A glutamate sits at the heart of this site, on a helix it shares with several aromatic side chains, and an antibody loop lays its backbone right against it. The protein is the transcriptional regulator MraZ, and our binder is an antibody Fv. Nothing here has been measured: the structures are computer predictions, and the binding outcomes are estimated from them.

Here is the target: MLIGLYEYSIDLKGRLFIPAKFREGKNKTFIVTIGLDKCLYVYPFEKWYKLEERLENLPFKDKTEERAFKRILLSGATEVKADFQGRILLPNNLRQYAILKNNVVIIGVSNRIEIWSKDLWDKYNKSTKPLFTKHASSLEI

And here is the starting antibody: VH: QVQLQESGPGLVKPSQTLSLTCSFSGFSLPTSTIIIGWIRQPSGKGLEWLAHIDFLDQKYYNPSLKSRLTISKDTSKNQVSLKITSVTAADTAVYFCARGLFITGYFNDWGQGTLVTVSS VL: DIQMTQSTSSLSASVGDRVTITCRASQDIDFRLSWYQQKPGKAVKLLIYYTDNLQSGVPSRFSGSGSGTDYTLTISSLQQEDFATYFCLQNRNIPWTFGQGTKLEIK

Here is the predicted structure of the unmutated complex.
Amino acid sequence: MLIGLYEYSIDLKGRLFIPAKFREGKNKTFIVTIGLDKCLYVYPFEKWYKLEERLENLPFKDKTEERAFKRILLSGATEVKADFQGRILLPNNLRQYAILKNNVVIIGVSNRIEIWSKDLWDKYNKSTKPLFTKHASSLEI
Amino acid sequence: QVQLQESGPGLVKPSQTLSLTCSFSGFSLPTSTIIIGWIRQPSGKGLEWLAHIDFLDQKYYNPSLKSRLTISKDTSKNQVSLKITSVTAADTAVYFCARGLFITGYFNDWGQGTLVTVSS
Amino acid sequence: DIQMTQSTSSLSASVGDRVTITCRASQDIDFRLSWYQQKPGKAVKLLIYYTDNLQSGVPSRFSGSGSGTDYTLTISSLQQEDFATYFCLQNRNIPWTFGQGTKLEIK
């Protein structure tokens, strides 16, 4: 299970450390693609297999929209492998999509990792925190 | 349910072109993020991967046969085809098509296979 | 090309036995190994993907392990329906290559 929040830097070549806890066992090969909130989704290879299975079973009503969604998601996807120091190399197009600068935030969200620019994460967190507080009160957690 | 069905000529004479078709039910090529591969098995022997084509129309061929192989996709007919030119007796085998996921590529659905015999 | 070797071509066992089938690659395949079951008259079935992940609908008595060049399929308690031929496949490099197969027979 991938959980936690980590703050790292991305270097001039686009290399970024993956937390050691996210790289245990055979979790050294990842599929990176675009995320919904101007972030990157990073899946361990076997978690990506489960996602691909799920994509084939999703109920899309419009075939044209289904094809377009899948082509955008998959054409942006790339395989990366952590080097001996635990860094992955992010392609420039993915860095530009997520507006990655020097400071990045890496979070675990169970089946995937997300990579955010620090600025966009702080903005997202600030705008969505009231919703968390509202729902946490009603769920008594 | 996902089903794949191979269709082929049964008998082909040496030097001719072998044409195979894989037809599908339970999924649609235009919207499925998959690969379709062709694998063959000579009688009493192991499996040999021949080619596959993916969702983005990228094609991959076994280098030992690459000059003889052509894989193609017809999304309007929901079919994938394989052609093998200049066949010999060595091309006698059961031919399978199989479906895998686009990125990960593990063949999780197979057809029953179709026998092709190359004989003069 | 990456050669996949299944050193045992035929293996005799009884129902209830623990069976181990091995597959060796000529070079590191980085866990890109799957296991398939073939029975006469039936479609080939995927058992294990990415070394040790059980495909949906496959009984839990099947398991996989390995790394680098050495990989193993294990059946923990053999059932009557498990008598079949088993193949490994590497999909690390084109051409994708199968092992020669291991036929599991009733003793």

Antibody residues carry H: for the heavy chain or L: for the light, and those without a prefix belong to MraZ. Numbering runs sequentially along each chain, without an antibody scheme.

Our glutamate is Glu52, and it forms hydrogen bonds with the CDR-H3 backbone at H:Phe102, H:Ile103 and H:Thr104. The same loop covers Phe45 and Tyr49. To one side, CDR-H1 meets Glu56 and the helix running through Lys63, Lys70 and Leu74. To the other, the light chain reaches Lys26, Glu79 and Lys81. We compare each mutant with the baseline, the best design so far, which at first is the starting antibody.

We begin with H:Thr31→Tyr, which is predicted to be neutral. This CDR-H1 threonine rests against Lys63 and Glu66, whereas the tyrosine lies against Lys63 and Arg67. The backbone hydrogen bond to Lys70 survives, which may be why such a different side chain is tolerated. We keep the threonine.

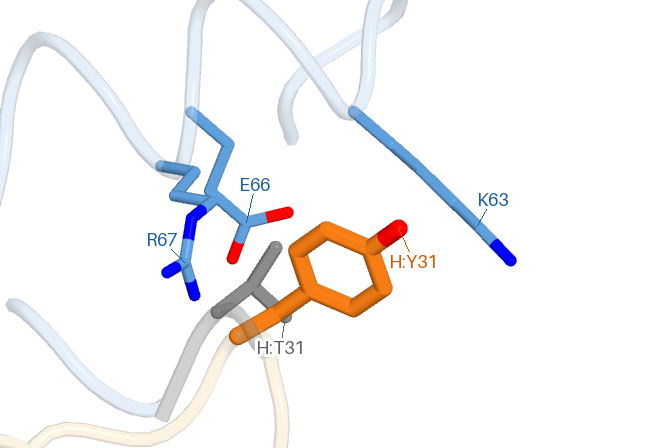
H:Thr31→Tyr, with the old side chain in gray, the new one in orange, and the target's Lys63, Glu66 and Arg67 in blue. Here and below, any dashes link polar atoms that lie close in one sampled model; the text follows the consensus of the predictions, so the two can differ.

With H:Ile34→Asp, predicted affinity stays about level. The isoleucine, also in CDR-H1, only grazes Glu56. Aspartate makes fuller contact but brings its negative charge near both Glu52 and Glu56. Elsewhere, H:Thr104 loses its hydrogen bonds to Glu52, while L:Gln55 gains a bond to Glu53. Gains and losses may offset each other, and the baseline stands.

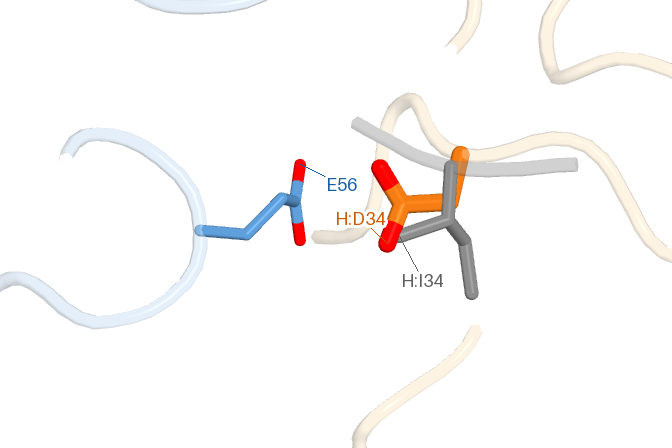
H:Ile34→Asp beside Glu56.

H:Ser32→Ile is predicted to be deleterious. The serine in CDR-H1 hydrogen-bonds to Glu56, and isoleucine, having no hydroxyl, can only lean on it. Nearby, H:Pro30 loses its backbone bond to Arg67 and H:Thr31 parts from Glu66. Plausibly the branched side chain both removes a polar contact and nudges the loop. Serine stays.

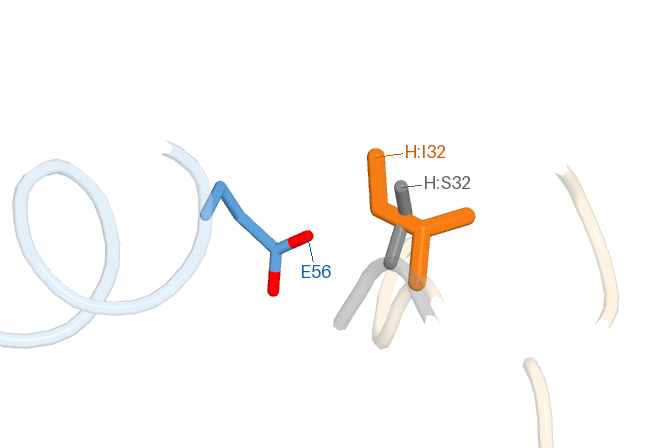
H:Ser32→Ile beside Glu56.

Over in CDR-L2 comes L:Tyr50→Arg, and predicted affinity falls. Tyrosine spreads its ring across Lys26, Phe45 and Glu46. Arginine keeps only Phe45 of these, reaching instead for a hydrogen bond to Thr29 and a salt bridge to Glu79. In CDR-H3, H:Ile103 lets go of Ile31, and H:Thr104 loses its bonds to Glu52. The new polar contacts apparently cannot repay what is lost, so the baseline holds.

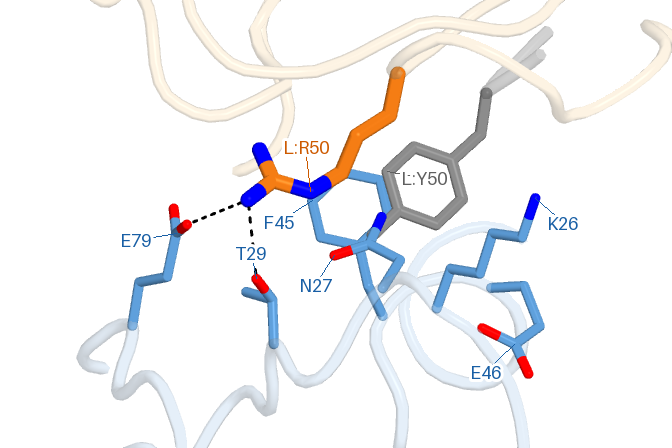
L:Tyr50→Arg among Lys26, Thr29, Phe45, Glu46 and Glu79.

The framework replacement next door, L:Tyr49→Met, is predicted to be harmless. Either side chain lies against the target's own Tyr49, suggesting that a flexible hydrophobic chain can stand in for the ring. The surroundings do shift: H:Tyr106 leaves Phe45 and Tyr49, and L:Tyr50 gains a backbone hydrogen bond to Lys26. With no net gain, the methionine is left behind.

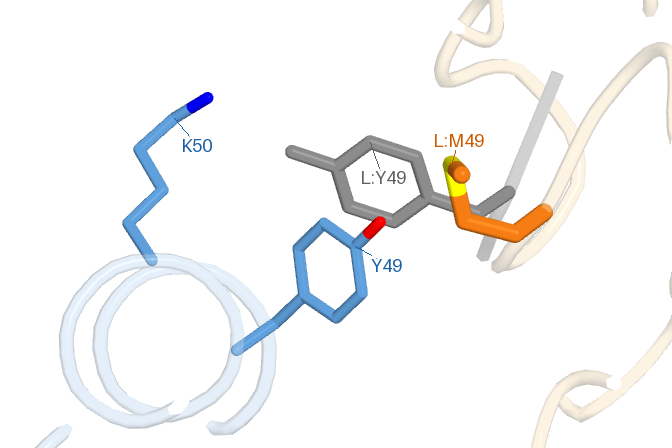
L:Tyr49→Met with the target's Tyr49 and Lys50.

Now take H:Ser32→Asp/H:Thr104→Ser/L:Asp30→Ser, a combination predicted to be harmful. H:Asp32 gives up the hydrogen bond to Glu56 and sits near the like charges of Glu56 and Glu66. H:Ser104 still bonds to Glu52 but, lacking the methyl group, no longer touches Phe45. In CDR-L1, L:Ser30 trades a salt bridge with Lys81 for a hydrogen bond, while new bridges join L:Asp28 to Lys81 and L:Arg92 to Glu79. Repulsion at H:Asp32 is a reasonable suspect, but we cannot separate the replacements, and none is kept.

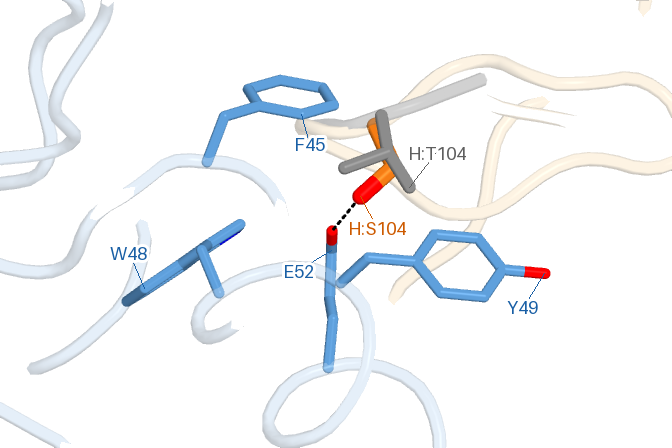
H:Thr104→Ser with Phe45, Trp48, Tyr49 and Glu52.

For H:Pro30→Ala/H:Phe102→Tyr/H:Tyr106→Phe, predicted affinity rises. Yet each new residue does what its predecessor does. H:Ala30 in CDR-H1 bonds to Arg67 through its backbone. In CDR-H3, H:Tyr102 keeps the backbone bond to Glu52 and the contact with Leu74, and H:Phe106 still covers Phe45 and Tyr49. Removing a proline frees the backbone, and a hydroxyl changes how readily a ring is buried, but the contacts do not explain the gain or single out a replacement. All three enter the baseline.

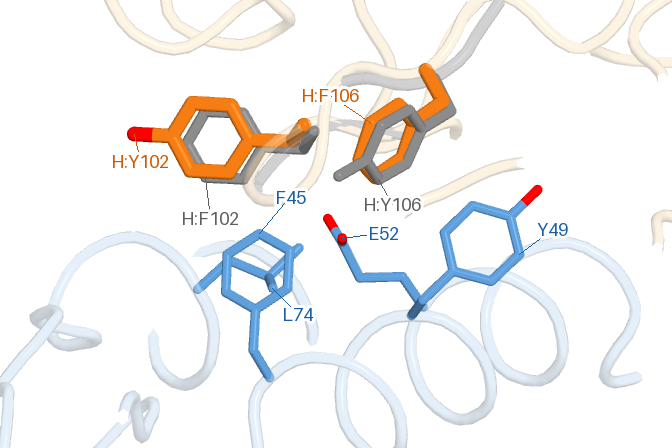
H:Phe102→Tyr/H:Tyr106→Phe with Phe45, Tyr49, Glu52 and Leu74.

On that background, H:Leu101→Met/H:Tyr102→Glu/L:Phe31→His is predicted to be deleterious. Again the partners hold: H:Met101 lies on Tyr49, Glu52 and Glu53, H:Glu102 keeps Glu52 and Leu74, and L:His31 in CDR-L1 stays on Lys26. H:Ile103 shifts some packing from Glu52 to Leu74. A carboxylate may sit poorly between an acid and a leucine, though this mutant cannot isolate that effect. We set it aside.

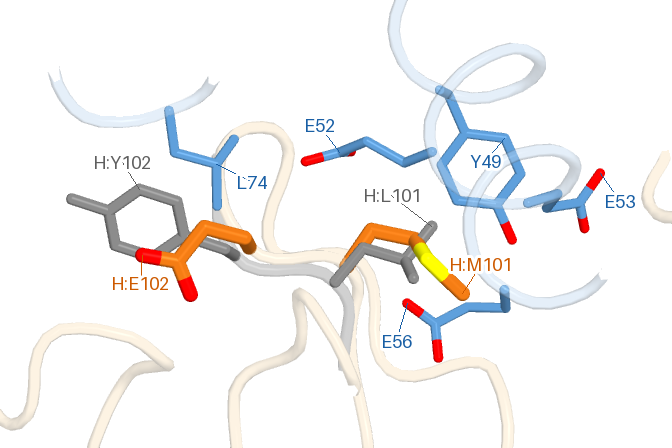
H:Leu101→Met/H:Tyr102→Glu with Tyr49, Glu52, Glu53, Glu56 and Leu74.

H:Ile34→His leaves predicted affinity essentially unchanged. In the present baseline the isoleucine rests on Glu56, and histidine adds a hydrogen bond to that contact. Such a bond must compete with water, so it may be worth little. Neither aspartate nor histidine makes much difference here, and isoleucine remains.

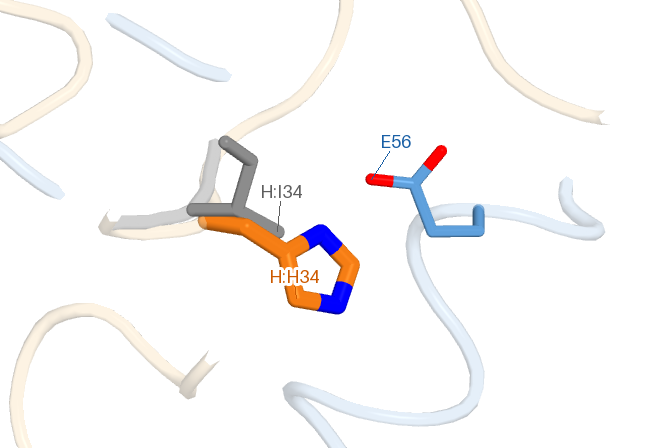
H:Ile34→His beside Glu56.

Predicted affinity falls with L:Tyr50→Asp. Aspartate preserves the backbone hydrogen bond that the baseline now makes to Lys26, adds a salt bridge to that lysine, and still touches Phase45. What goes is the ring's packing against Lys26 and Glu46. So either charge at this position finds a salt bridge, and neither seems to match the fit of tyrosine, which we retain.

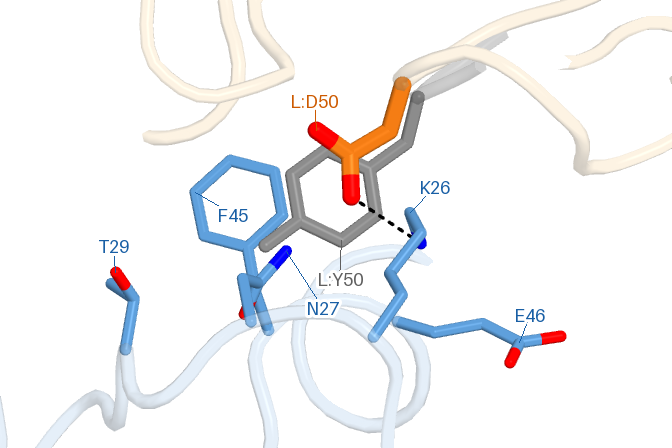
L:Tyr50→Asp among Lys26, Thr29, Phe45 and Glu46.

In CDR-L1, L:Arg32→Met is predicted to be neutral. Arginine lies on Phe45 and pairs its charge with Glu79. Methionine forfeits the salt bridge but keeps Phe45 and picks up Thr29, so nonpolar contact may make up the difference. The baseline keeps its arginine.

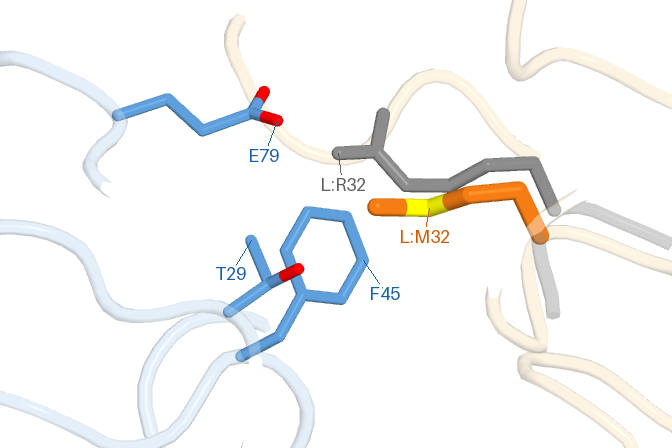
L:Arg32→Met with Thr29, Phe45 and Glu79.

Back in CDR-H3, H:Phe106→Ile is predicted to be harmless. The ring spans Phe45 and Tyr49, while the smaller isoleucine reaches only Tyr49. Hydrogen bonds from H:Thr104 to Glu52 and from H:Thr31 to Lys70 also disappear, as L:Gln55 gains a bond to Glu53. The contacts do not tell us why these losses cost so little. Phenylalanine stays.

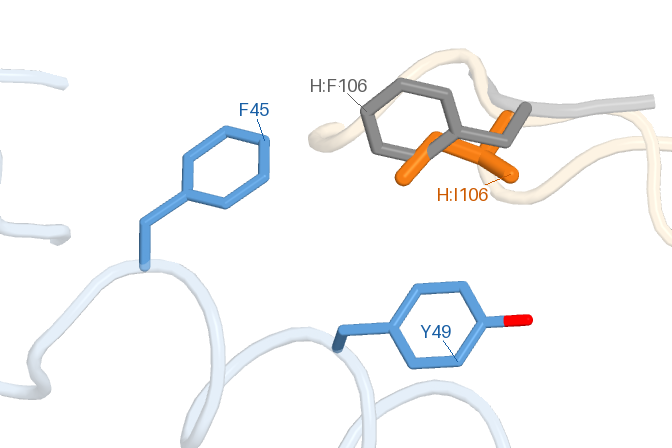
H:Phe106→Ile with Phe45 and Tyr49.

One residue earlier in the loop, H:Gly105→Lys is predicted to be beneficial. Neither glycine nor lysine makes any lasting contact with MraZ, so we have no direct explanation. Lysine might restrict a flexible loop, or its positive charge might complement the acidic helix from a distance, but both ideas are conjecture. This mutant becomes the baseline.

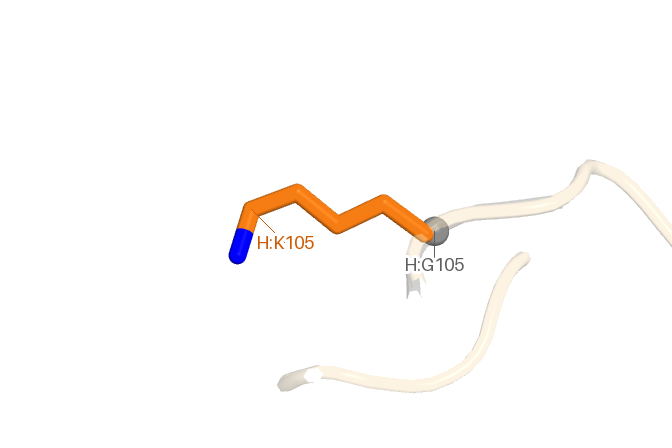
H:Gly105→Lys, with no target residue near enough to be drawn.

With H:Ser32→His, predicted affinity falls. Histidine presses against Glu56 and still forms a hydrogen bond, but to that residue's backbone in place of its side chain. Isoleucine, aspartate and histidine all give up the bond that serine makes, which suggests a spot suited to a small hydroxyl. We stay with serine.

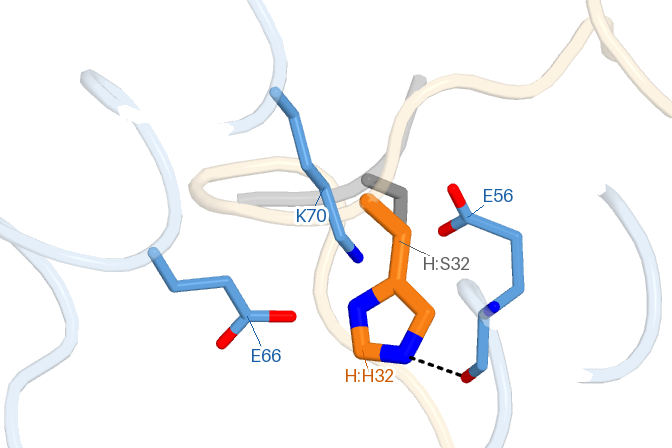
H:Ser32→His with Glu56, Glu66 and Lys70.

H:Leu101→Phe is predicted to be helpful. This CDR-H3 leucine lies along Tyr49, Glu52 and Glu53, and phenylalanine extends that coverage up the helix to Glu56. Around it, H:Thr104 gains contact with Trp48, L:Tyr50 with Glu46, and L:Ser56 hydrogen-bonds to Glu53. Remember that glutamate has a hydrocarbon stem beneath its charge, and a broad ring probably covers those stems better. Phenylalanine joins the baseline.

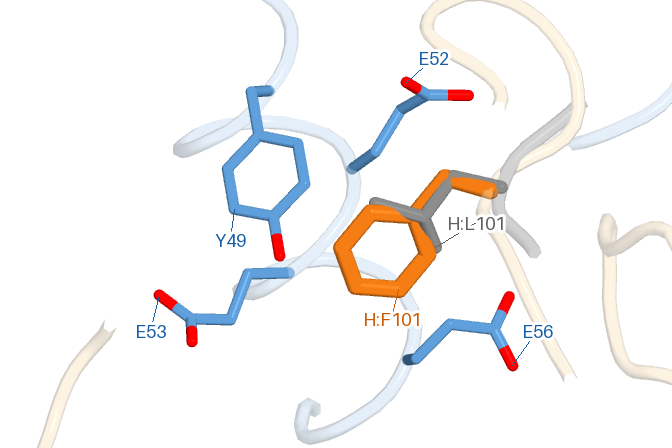
H:Leu101→Phe with Tyr49, Glu52, Glu53 and Glu56.

The combination H:Thr33→Asn/H:Phe106→Ile/L:Tyr50→Trp is predicted to be harmful. In CDR-H1, H:Asn33 still touches Lys70 and Leu74 and keeps its backbone bond to Glu56, but its side chain turns from Glu56 to the backbone of Lys70. H:Ile106 this time reaches both Phase45 and Tyr49, and L:Trp50 exchanges Glu46 for Thr29. Packing also thins at Trp48, Glu52 and Glu56. Since the isoleucine alone is predicted to be neutral on an earlier baseline, suspicion leans toward the other two replacements, without deciding between them. None is carried forward.

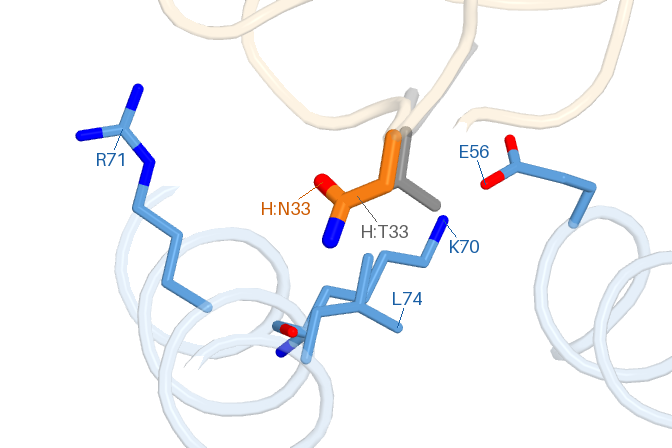
H:Thr33→Asn with Glu56, Lys70, Arg71 and Leu74.

The best design overall therefore carries H:Pro30→Ala/H:Leu101→Phe/H:Phe102→Tyr/H:Gly105→Lys/H:Tyr106→Phe. It is predicted to bind far better than the starting antibody, and its interface is modelled with confidence.

Here is its sequence: VH: QVQLQESGPGLVKPSQTLSLTCSFSGFSLATSTIIIGWIRQPSGKGLEWLAHIDFLDQKYYNPSLKSRLTISKDTSKNQVSLKITSVTAADTAVYFCARGFYITKFFNDWGQGTLVTVSS VL: DIQMTQSTSSLSASVGDRVTITCRASQDIDFRLSWYQQKPGKAVKLLIYYTDNLQSGVPSRFSGSGSGTDYTLTISSLQQEDFATYFCLQNRNIPWTFGQGTKLEIK

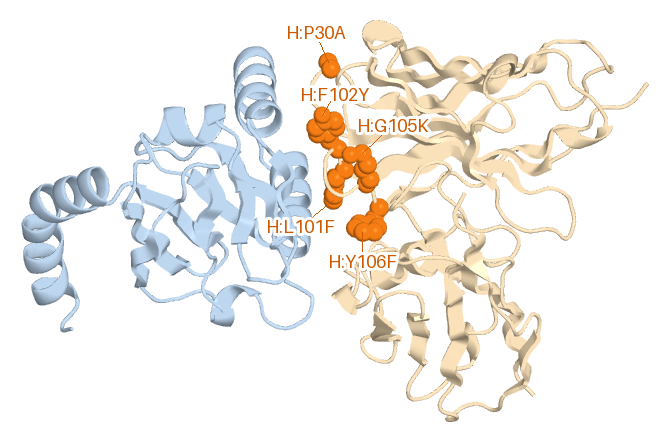
The whole final complex, with MraZ in pale blue, the antibody in pale orange, and the side chains that differ from the start as orange spheres.

So what does MraZ want from a binder? The predictions favor a CDR-H3 that presents its backbone to Glu52 and surrounds it with hydrophobic surface: H:Phe101 along the helix, H:Ile103 against Ile31 and Trp48, and a nonpolar side chain, not necessarily aromatic, at H:106. They favor lysine over glycine at H:105, even without a steady contact. H:Ala30, H:Tyr102 and H:Phe106 are supported as an improvement only together.

On the flanks, they favor a small hydroxyl facing Glu56 at H:32, and less certainly at H:33, with tyrosine at L:50 lying across Lys26, Phe45 and Glu46. H:31, H:34, L:32 and L:49 tolerate the replacements tried. The predictions argue against bulk at H:32 and against trading the L:50 ring for a charge, even one that gains a salt bridge. More tentatively, since the evidence comes from combined mutants, they argue against acids at H:32 and H:102, right beside the target's own glutamates.